# Substitutions in a minibinder against a KANL3/Tex30 hydrolase-like domain

The target was a bacterial KANL3/Tex30 alpha/beta hydrolase-like domain-containing protein.

Target sequence: MAGGHSFSGRMTSNAAAEAPLPNVQGIVFFSFPLHPAGKPGVERADHLDEVTVPMLFLSGTRDDLGHLDLLEPVVEKHPQATLHLIETADHGFKILKRTRKSDEDVYAELARVLVQWTTQIS

Starting binder: LKGFSPEELQKFFYKPIKEGIEKMNKLADEMKKELKGKKGRRVFTLTYRLPGPNKKIPALQVWVPMIFENDSEEEDAELGYQMVLILRLPPQ

Folding the sequences together gives this model.
């Protein structure tokens, strides 16, 4: 009965556990789903303690499944974790062009940050 | 990654990121419609490999764990989904 009860914490930990550890240098989470919409909580992050490689969290500032007040402390708890916030992006990385200050394509921003992060963990 | 400029790496990662997020969003839209107004649960784990830009960077593994759940008859389905990019680099 593998992981039938808990969705979030088990799923994210299983992704890390399924990859061969000698070949995995890091894991990137796009829109980590810390809690259900309207039901804030941090229990879904409990299994992150089982991840032994550097982690990068790429999350939008309008993400209803990862409220910043809760996500920031979770990431700060893990010294190998880094958080980058995508201004105006929601859970699907849809931006608000009217209010976004950058002209950079959202996918280009994500790729740029990923590359910068890989330099830091190398 | 030492054999690549930042610009080469950004081009390499752009396409997997864009395609992965677009696939995640498309499936999420489909599941929101399927579970609207009814109790239910759907579980997906999408795994695929993307070819690397050359022999020094092997195929990247993309893992997309998605769970969609509606535990009430409200119109909002609970969406716990993300895209995970697992970096499998050659040993140094």
């Amino acid at each position: 009965m593998a992981g039938g009860h808990s969705f979030s914490g088990r799923m994210t930990s299983n992704a890390a556990a399924e990859a061969p550890l000698p070949n995995v240098q890091g894991i990137v989470f796009f829109s980590f789903p810390l809690h259900p919409a309207g039901k804030p909580g941090v229990e879904r992050a409990d299994h992150l303690d089982e991840v032994t490689v550097p982690m990068l969290f790429l999350s939008g500032t309008r993400d209803d499944l990862g409220h910043l007040d809760l996500l920031e402390p979770v990431v700060e708890k893990h010294p190998q974790a880094t958080l980058h916030l995508i201004e105006t992006a929601d859970h699907g990385f849809k931006i608000l062009k009217r209010t976004r200050k950058s002209d950079e394509d959202v996918y280009a921003e994500l790729a740029r940050v990923l590359v910068q992060w890989t330099t830091q963990i190398s | 990654l030492k054999g690549f400029s930042p610009e080469e790496l950004q081009k390499f990662f752009y396409k997997p990121i864009k395609e992965g997020i677009e696939k995640m969003n498309k499936l999420a839209d489909e599941m929101k419609k399927e579970l609207k107004g009814k109790k239910g649960r759907r579980v997906f784990t999408l795994t695929y490999r993307l070819p690397g830009p050359n022999k020094k960077i092997p195929a990247l593994q993309v893992w997309v764990p998605m769970i969609f759940e509606n535990d009430s008859e409200e119109e909002d389905a609970e969406l716990g989904y993300q895209m995970v990019l697992i970096l499998r680099l050659p040993p140094q």

Every structure here, and every call on whether binding rose, fell or held, was computed rather than measured.

## Step 1: M66->Q and Y81->L

Introducing M66->Q and Y81->L gave a predicted decline in binding from the starting design, the initial reference. Binder Y81, on strand 3, had rested against target H91 and made a backbone hydrogen bond to it. Leucine kept the bond but lost the packing, perhaps because a flat ring suits histidine better. Binder Q66 only grazed target F7, and the two effects could not be separated.

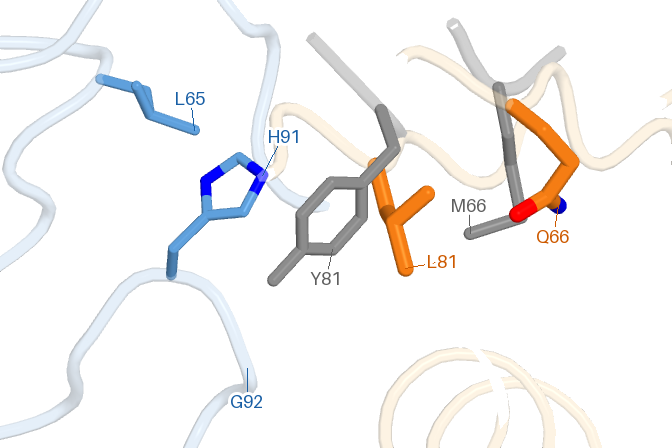
Y81->L and M66->Q with target L65, H91 and G92; in close-ups, old side chains are gray, new ones orange and target residues blue. Dashes in these pictures mark polar contacts in a single prediction; the discussion ignores those that don't recur across predictions.

## Step 2: P6->E, I67->E and L87->I

With P6->E, I67->E and L87->I, predicted association was on par with the reference, which stayed. On binder strand 2, E67 traded isoleucine's contact with target M11 for a salt bridge to R10. Binder I87 still touched target W117 and paired with Q25, but lost G26, while E6 had no lasting contact. Gains and losses may have cancelled.

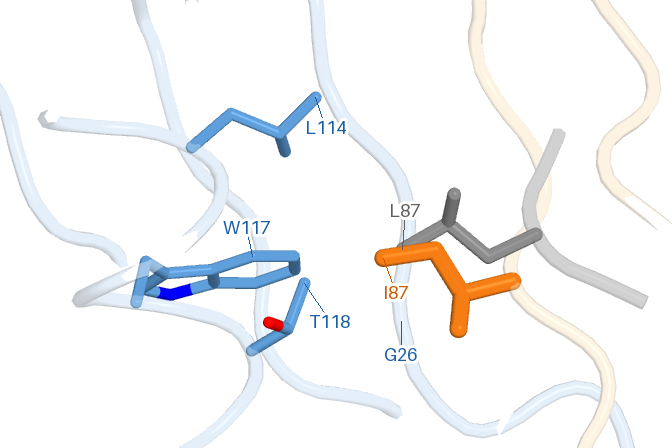
L87->I with target G26, L114, W117 and T118.

## Step 3: I21->S and L79->T

I21->S with L79->T was a large predicted loss, leaving no reliable model of the complex. I21, on binder helix 1, had nestled against target F93 and Y107, whereas loop residue L79 only brushed target L65. Small, polar serine would cover those aromatic rings poorly, making it the likelier cause.

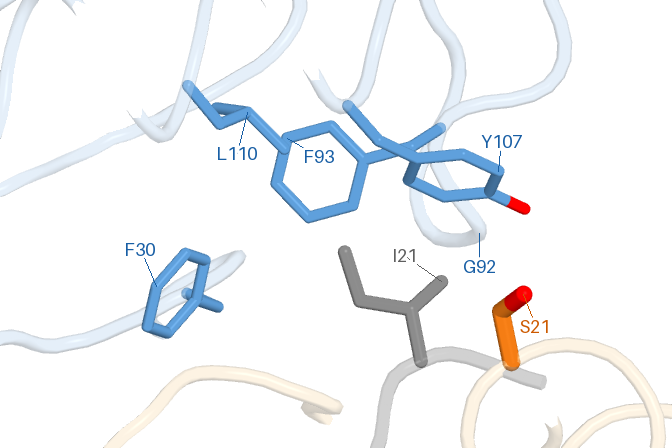
I21->S laid onto the earlier pose, with target F30, G92, F93, Y107 and L110.

## Step 4: L85->N and L89->D

Bringing in L85->N and L89->D produced a steep predicted decline, with no dependable binding pose. Both leucines belonged to binder strand 3, which paired with the target backbone, L85 at V28 and L89 at N23. Their side chains lay against target F30 and Q25, respectively. Asparagine and aspartate are polar and poor strand formers, so packing and pairing may both have suffered.

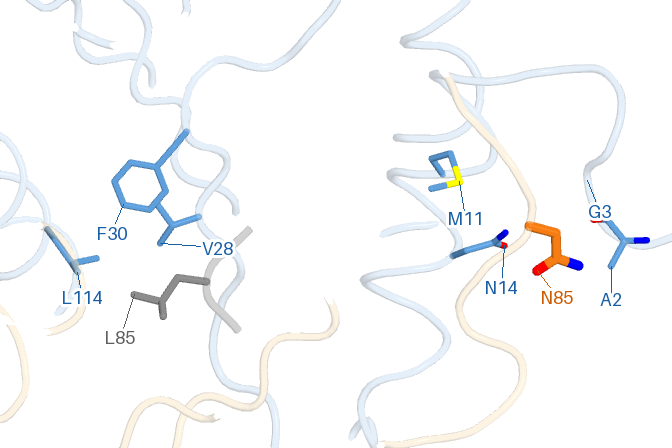
L85->N laid onto the earlier pose, with target A2, G3, M11, N14, V28, F30 and L114.

## Step 5: Y14->R, E78->T and Q82->L

For the binder carrying Y14->R, E78->T and Q82->L, predicted association was strongly disfavored, and its placement was uncertain. Binder Y14 had hydrogen-bonded to target D105 while lying against Y107 and A108. Binder E78 had formed a salt bridge with target R44, and Q82 had contacted target F32 and P33. Arginine could in principle pair with D105, but lacks tyrosine's ring. Any of the substitutions could have been responsible.

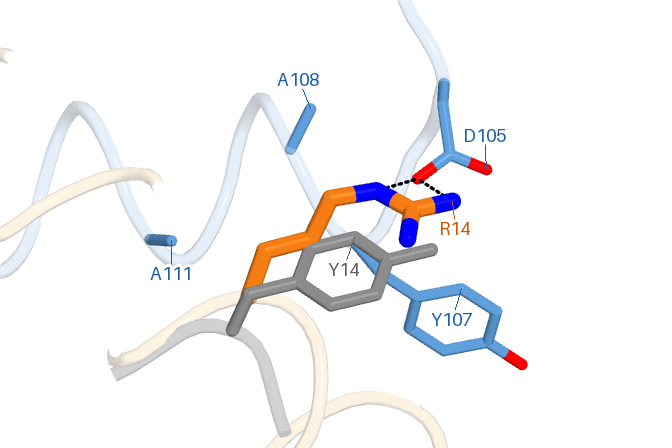
Y14->R with target D105, Y107, A108 and A111.

## Step 6: V43->T and L87->I

V43->T with L87->I was a predicted gain for binding, and this design became the reference. Binder I87 kept the backbone bonds to target Q25 and G26 but gave up leucine's packing against G26 and W117. Position 43, on strand 1, had no persistent contact before or after. Elsewhere, binder L1 gained a hydrogen bond to target S122, and I17 reached target Y107.

Threonine and isoleucine both favor strands and may have steadied the binder's sheet. However, L87->I had also been part of the neutral step 2, so it could not be credited alone.

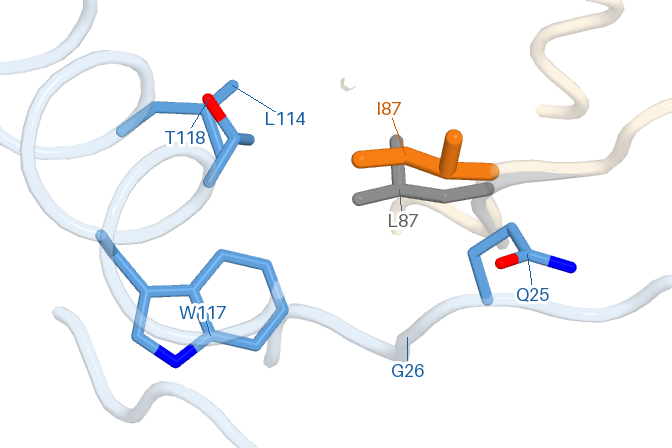
L87->I with target Q25, G26, L114, W117 and T118.

## Step 7: Q10->E, N25->K and G80->L

Adding Q10->E, N25->K and G80->L brought a sharp predicted decline, and no trustworthy complex emerged. On binder helix 1, Q10 had touched target A111 and R112, and N25 had hydrogen-bonded to the backbone of target G92. Binder G80 had only skimmed target F7. Lysine at 25 might have been repelled by nearby target K94, but that remained a guess.

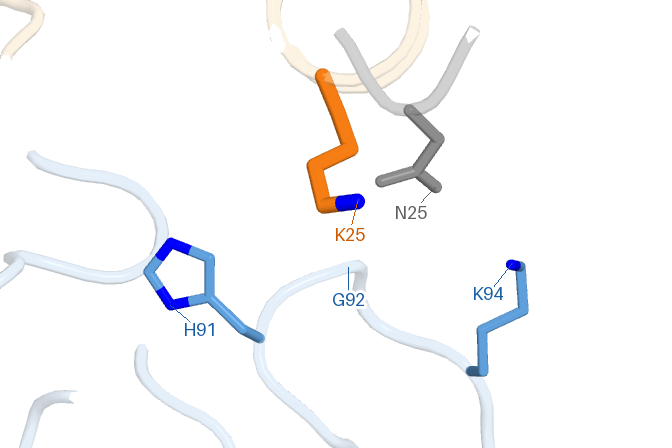
N25->K laid onto the earlier pose, with target H91, G92 and K94.

## Step 8: E69->F, E78->P and L85->T

With E69->F, E78->P and L85->T, modelled association was heavily disfavored, and the binder shifted position. Binder L85 had paired with target V28 and filled the space by V28, F30 and L114; threonine merely grazed target G3 and G4. Binder F69 and P78 lost the glutamates' hydrogen bonds to the backbones of target S8 and A37, respectively. As in step 4, a polar residue at 85 accompanied a large loss, suggesting a need for hydrophobic bulk there.

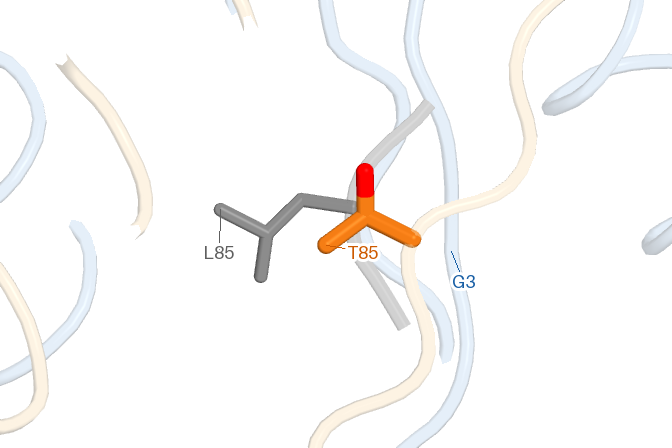
L85->T with target G3, the old binder laid onto the new pose.

## Step 9: K18->V and P91->S

K18->V with P91->S was a large predicted loss. Binder K18 had lain against target Y107, which the shorter valine hardly reached. Binder P91, in the terminal loop, had only a faint contact with target N23, and serine had no stable one. Binder Y14 also lost its packing against target D105. Lysine's long aliphatic stem probably suited Y107, and valine is a weaker helix former, though neither substitution was tested alone.

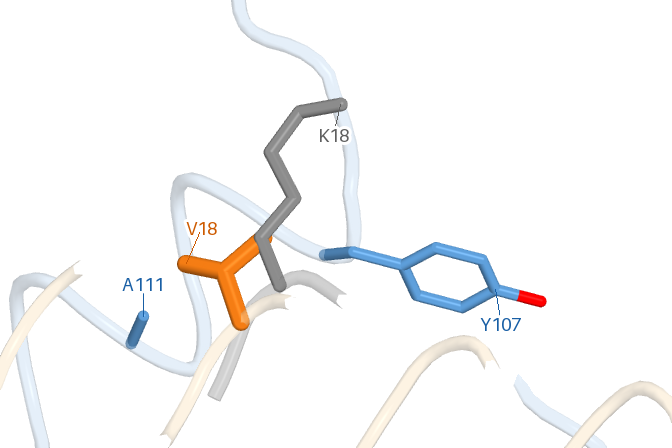
K18->V with target Y107 and A111, the old binder laid onto the new pose.

## Step 10: I17->V and Y81->F

Introducing I17->V and Y81->F gave no real shift in predicted binding, so the reference stayed. Binder V17 kept target F30, Y107 and L110 but lost A111, while binder I21 gained F30. Binder F81 retained both the backbone bond and the packing with target H91. Taken with step 1, this suggested that the ring mattered more than the hydroxyl.

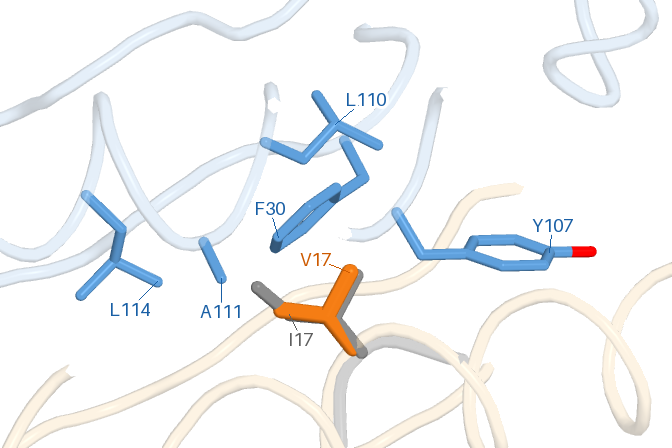
I17->V with target F30, Y107, L110, A111 and L114.

## Step 11: P65->A, G80->L and P90->L

For the binder carrying P65->A, G80->L and P90->L, predicted association was favored, making it the new reference. Where glycine had offered no side chain, binder L80 settled against target P36, R44 and L65. Binder E69 also gained a salt bridge to target R44, and F13 reached target T118.

The new leucine packing was the most visible explanation. Binder A65 and L90 made no lasting contacts, but removing prolines from strands 2 and 3 may have helped the sheet. G80->L had also appeared in step 7, so that loss probably owed more to its companions.

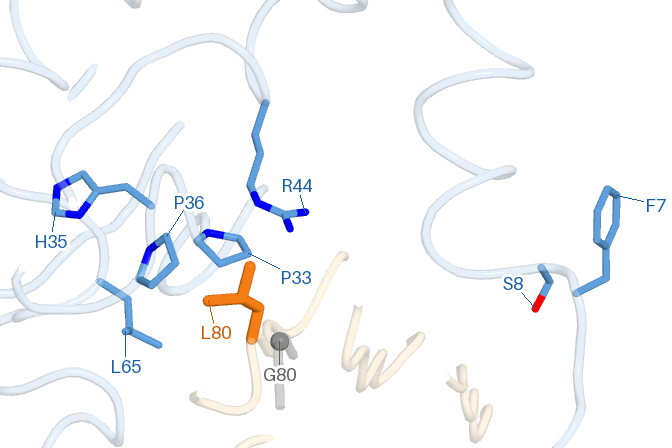
G80->L with target F7, S8, P33, H35, P36, R44 and L65.

## Step 12: L27->Y, E75->D and L89->K

The combination of L27->Y, E75->D and L89->K was predicted to be binding-neutral and was not kept. Binder positions 27 and 75 stayed out of the interface. Binder K89 preserved the backbone pairing with target N23 and the packing against Q25, its aliphatic stem presumably standing in for leucine.

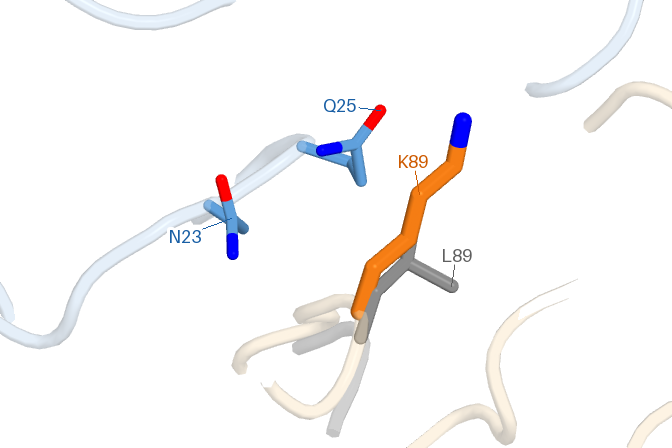
L89->K with target N23 and Q25.

## Step 13: L46->F, I67->V and L89->K

Making L46->F, I67->V and L89->K left predicted binding essentially level, and the reference stood. Binder K89 again held target N23 and Q25, and position 46 made no regular contact. Binder V67 picked up target M11, which isoleucine had not engaged in this reference, without evident benefit.

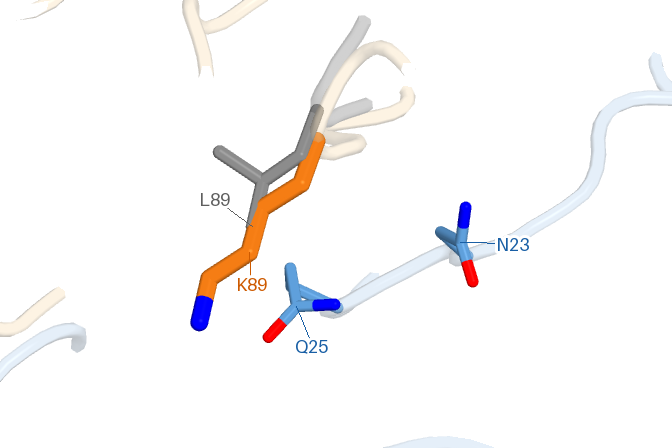
L89->K beside target N23 and Q25.

## Step 14: K55->G, I67->V and L89->K

With K55->G, I67->V and L89->K, computed association matched the reference, and nothing was carried forward. Binder loop position 55 was uninvolved, and K89 behaved as before. This time binder V67 made no consistent contact, so its link to target M11 looked marginal.

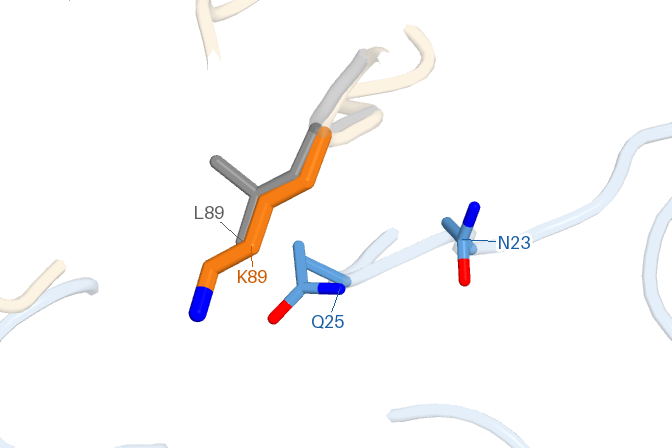
Target N23 and Q25 around L89->K.

## Step 15: F13->Y and F44->W

F13->Y with F44->W was a severe predicted loss, with no convincing bound arrangement. Binder F13 had sat against target L114, V115 and T118, a largely nonpolar surface where an added hydroxyl could be costly to bury. Binder F44 had no sustained target contact, but a bulkier tryptophan could have disturbed the binder's own fold. Either explanation fitted.

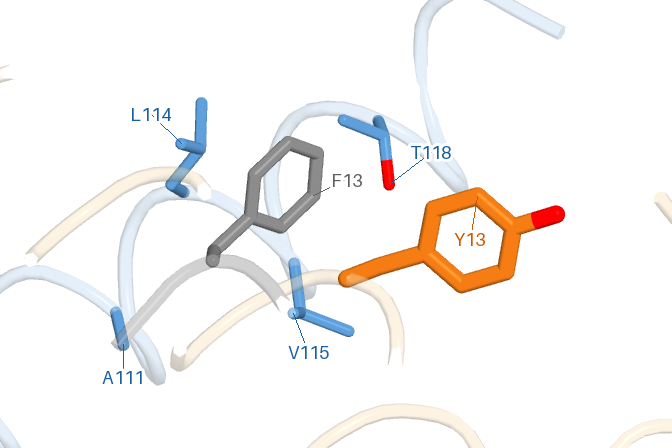
F13->Y laid onto the earlier pose, with target A111, L114, V115 and T118.

## Step 16: N25->L, R88->S and L89->N

Introducing N25->L, R88->S and L89->N produced no appreciable shift in predicted binding, leaving the reference in place. Binder L25 still touched target G92 without asparagine's hydrogen bond, so that bond seemed dispensable. Binder S88 loosened arginine's contact with target N23 and V24, while binder W63 and I86 gained target L21. Binder N89 kept its backbone pairing, reinforcing the impression that this position tolerated varied side chains.

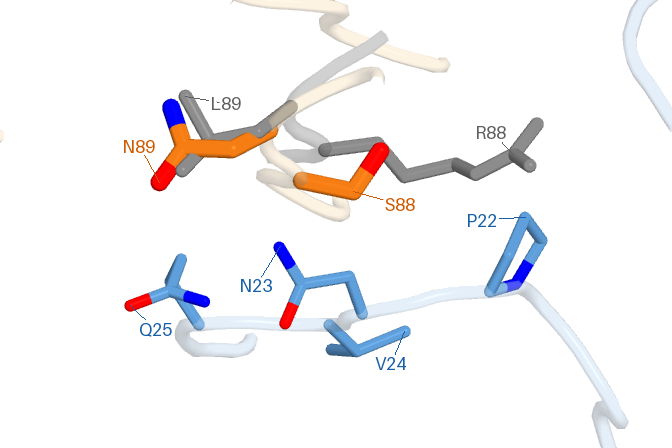
R88->S and L89->N with target P22, N23, V24 and Q25.

## Step 17: E69->Y, M83->W and V84->I

For the binder carrying E69->Y, M83->W and V84->I, predicted association was disfavored relative to the reference. Binder W83 and I84 kept their predecessors' contacts with target F30 and F29, respectively. Binder Y69 touched target F7 but gave up the salt bridge to R44. Losing that charge pair was a plausible cause, although crowding by the larger strand residues could not be excluded.

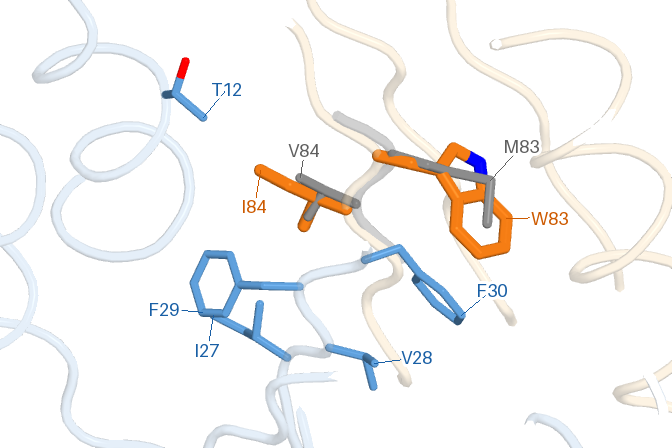
M83->W and V84->I with target T12, I27, V28, F29 and F30.

## Step 18: T43->V, L50->M and I87->L

T43->V, L50->M and I87->L together were a large predicted loss, and the binder could not be placed reliably. In the reference, binder T43 touched target G9, I87 paired with target Q25 and G26, and L50 lay outside the interface. This reversed step 6, but the starting design had docked with V43 and L87, so the contacts did not explain the size of the drop.

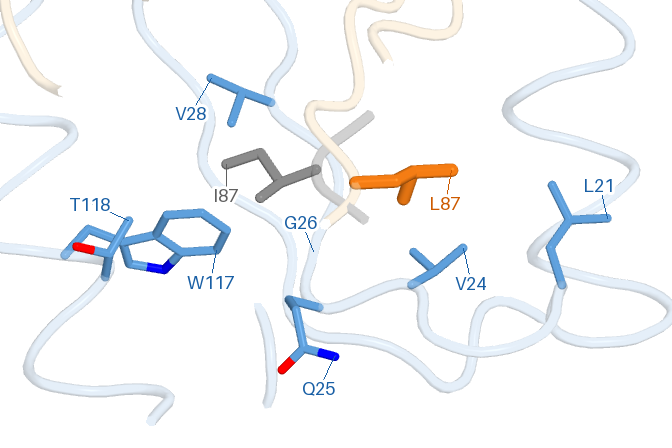
I87->L laid onto the earlier pose, with target L21, V24, Q25, G26, V28, W117 and T118.

## The resulting design

The best design came from step 11 and carried V43->T, P65->A, G80->L, L87->I and P90->L. Its interface was modelled with confidence, and its predicted binding was far better than at the start.

Final binder: LKGFSPEELQKFFYKPIKEGIEKMNKLADEMKKELKGKKGRRTFTLTYRLPGPNKKIPALQVWVAMIFENDSEEEDAELLYQMVLIIRLLPQ

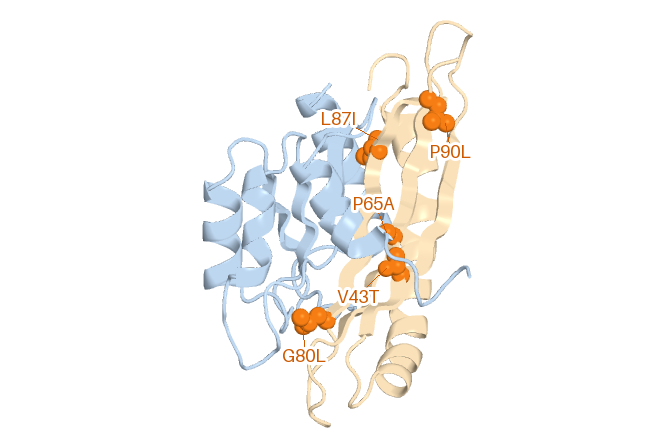
The whole final complex, with the target pale blue, the binder pale orange and side chains that differ from the start as orange spheres.

## What this target wants from a binder

The predictions favored a strand and a helix working together. Binder strand 3 paired through positions 83, 85, 87 and 89 with target F30, V28, G26, Q25 and N23. The preferred designs had leucine at 80 against target P36, R44 and L65, an aromatic ring at 81 against target H91, leucine at 85 and isoleucine at 87. Binder E69 supplied a charge partner for target R44.

On binder helix 1, the models favored nonpolar F13, I17 (or valine) and I21 over the target patch formed by F30, F93, Y107, L110, L114 and V115. Binder Y14 added a hydrogen bond to target D105, and K18 reached target Y107. Binder positions 67 and 89 were more forgiving.

The predictions argued against small polar residues at binder 21 or 85, a hydroxyl at 13, losing the ring at 14 or 81, shortening 18 and replacing the glutamate at 69 or 78. Because substitutions always came in groups, each of these preferences remained an inference.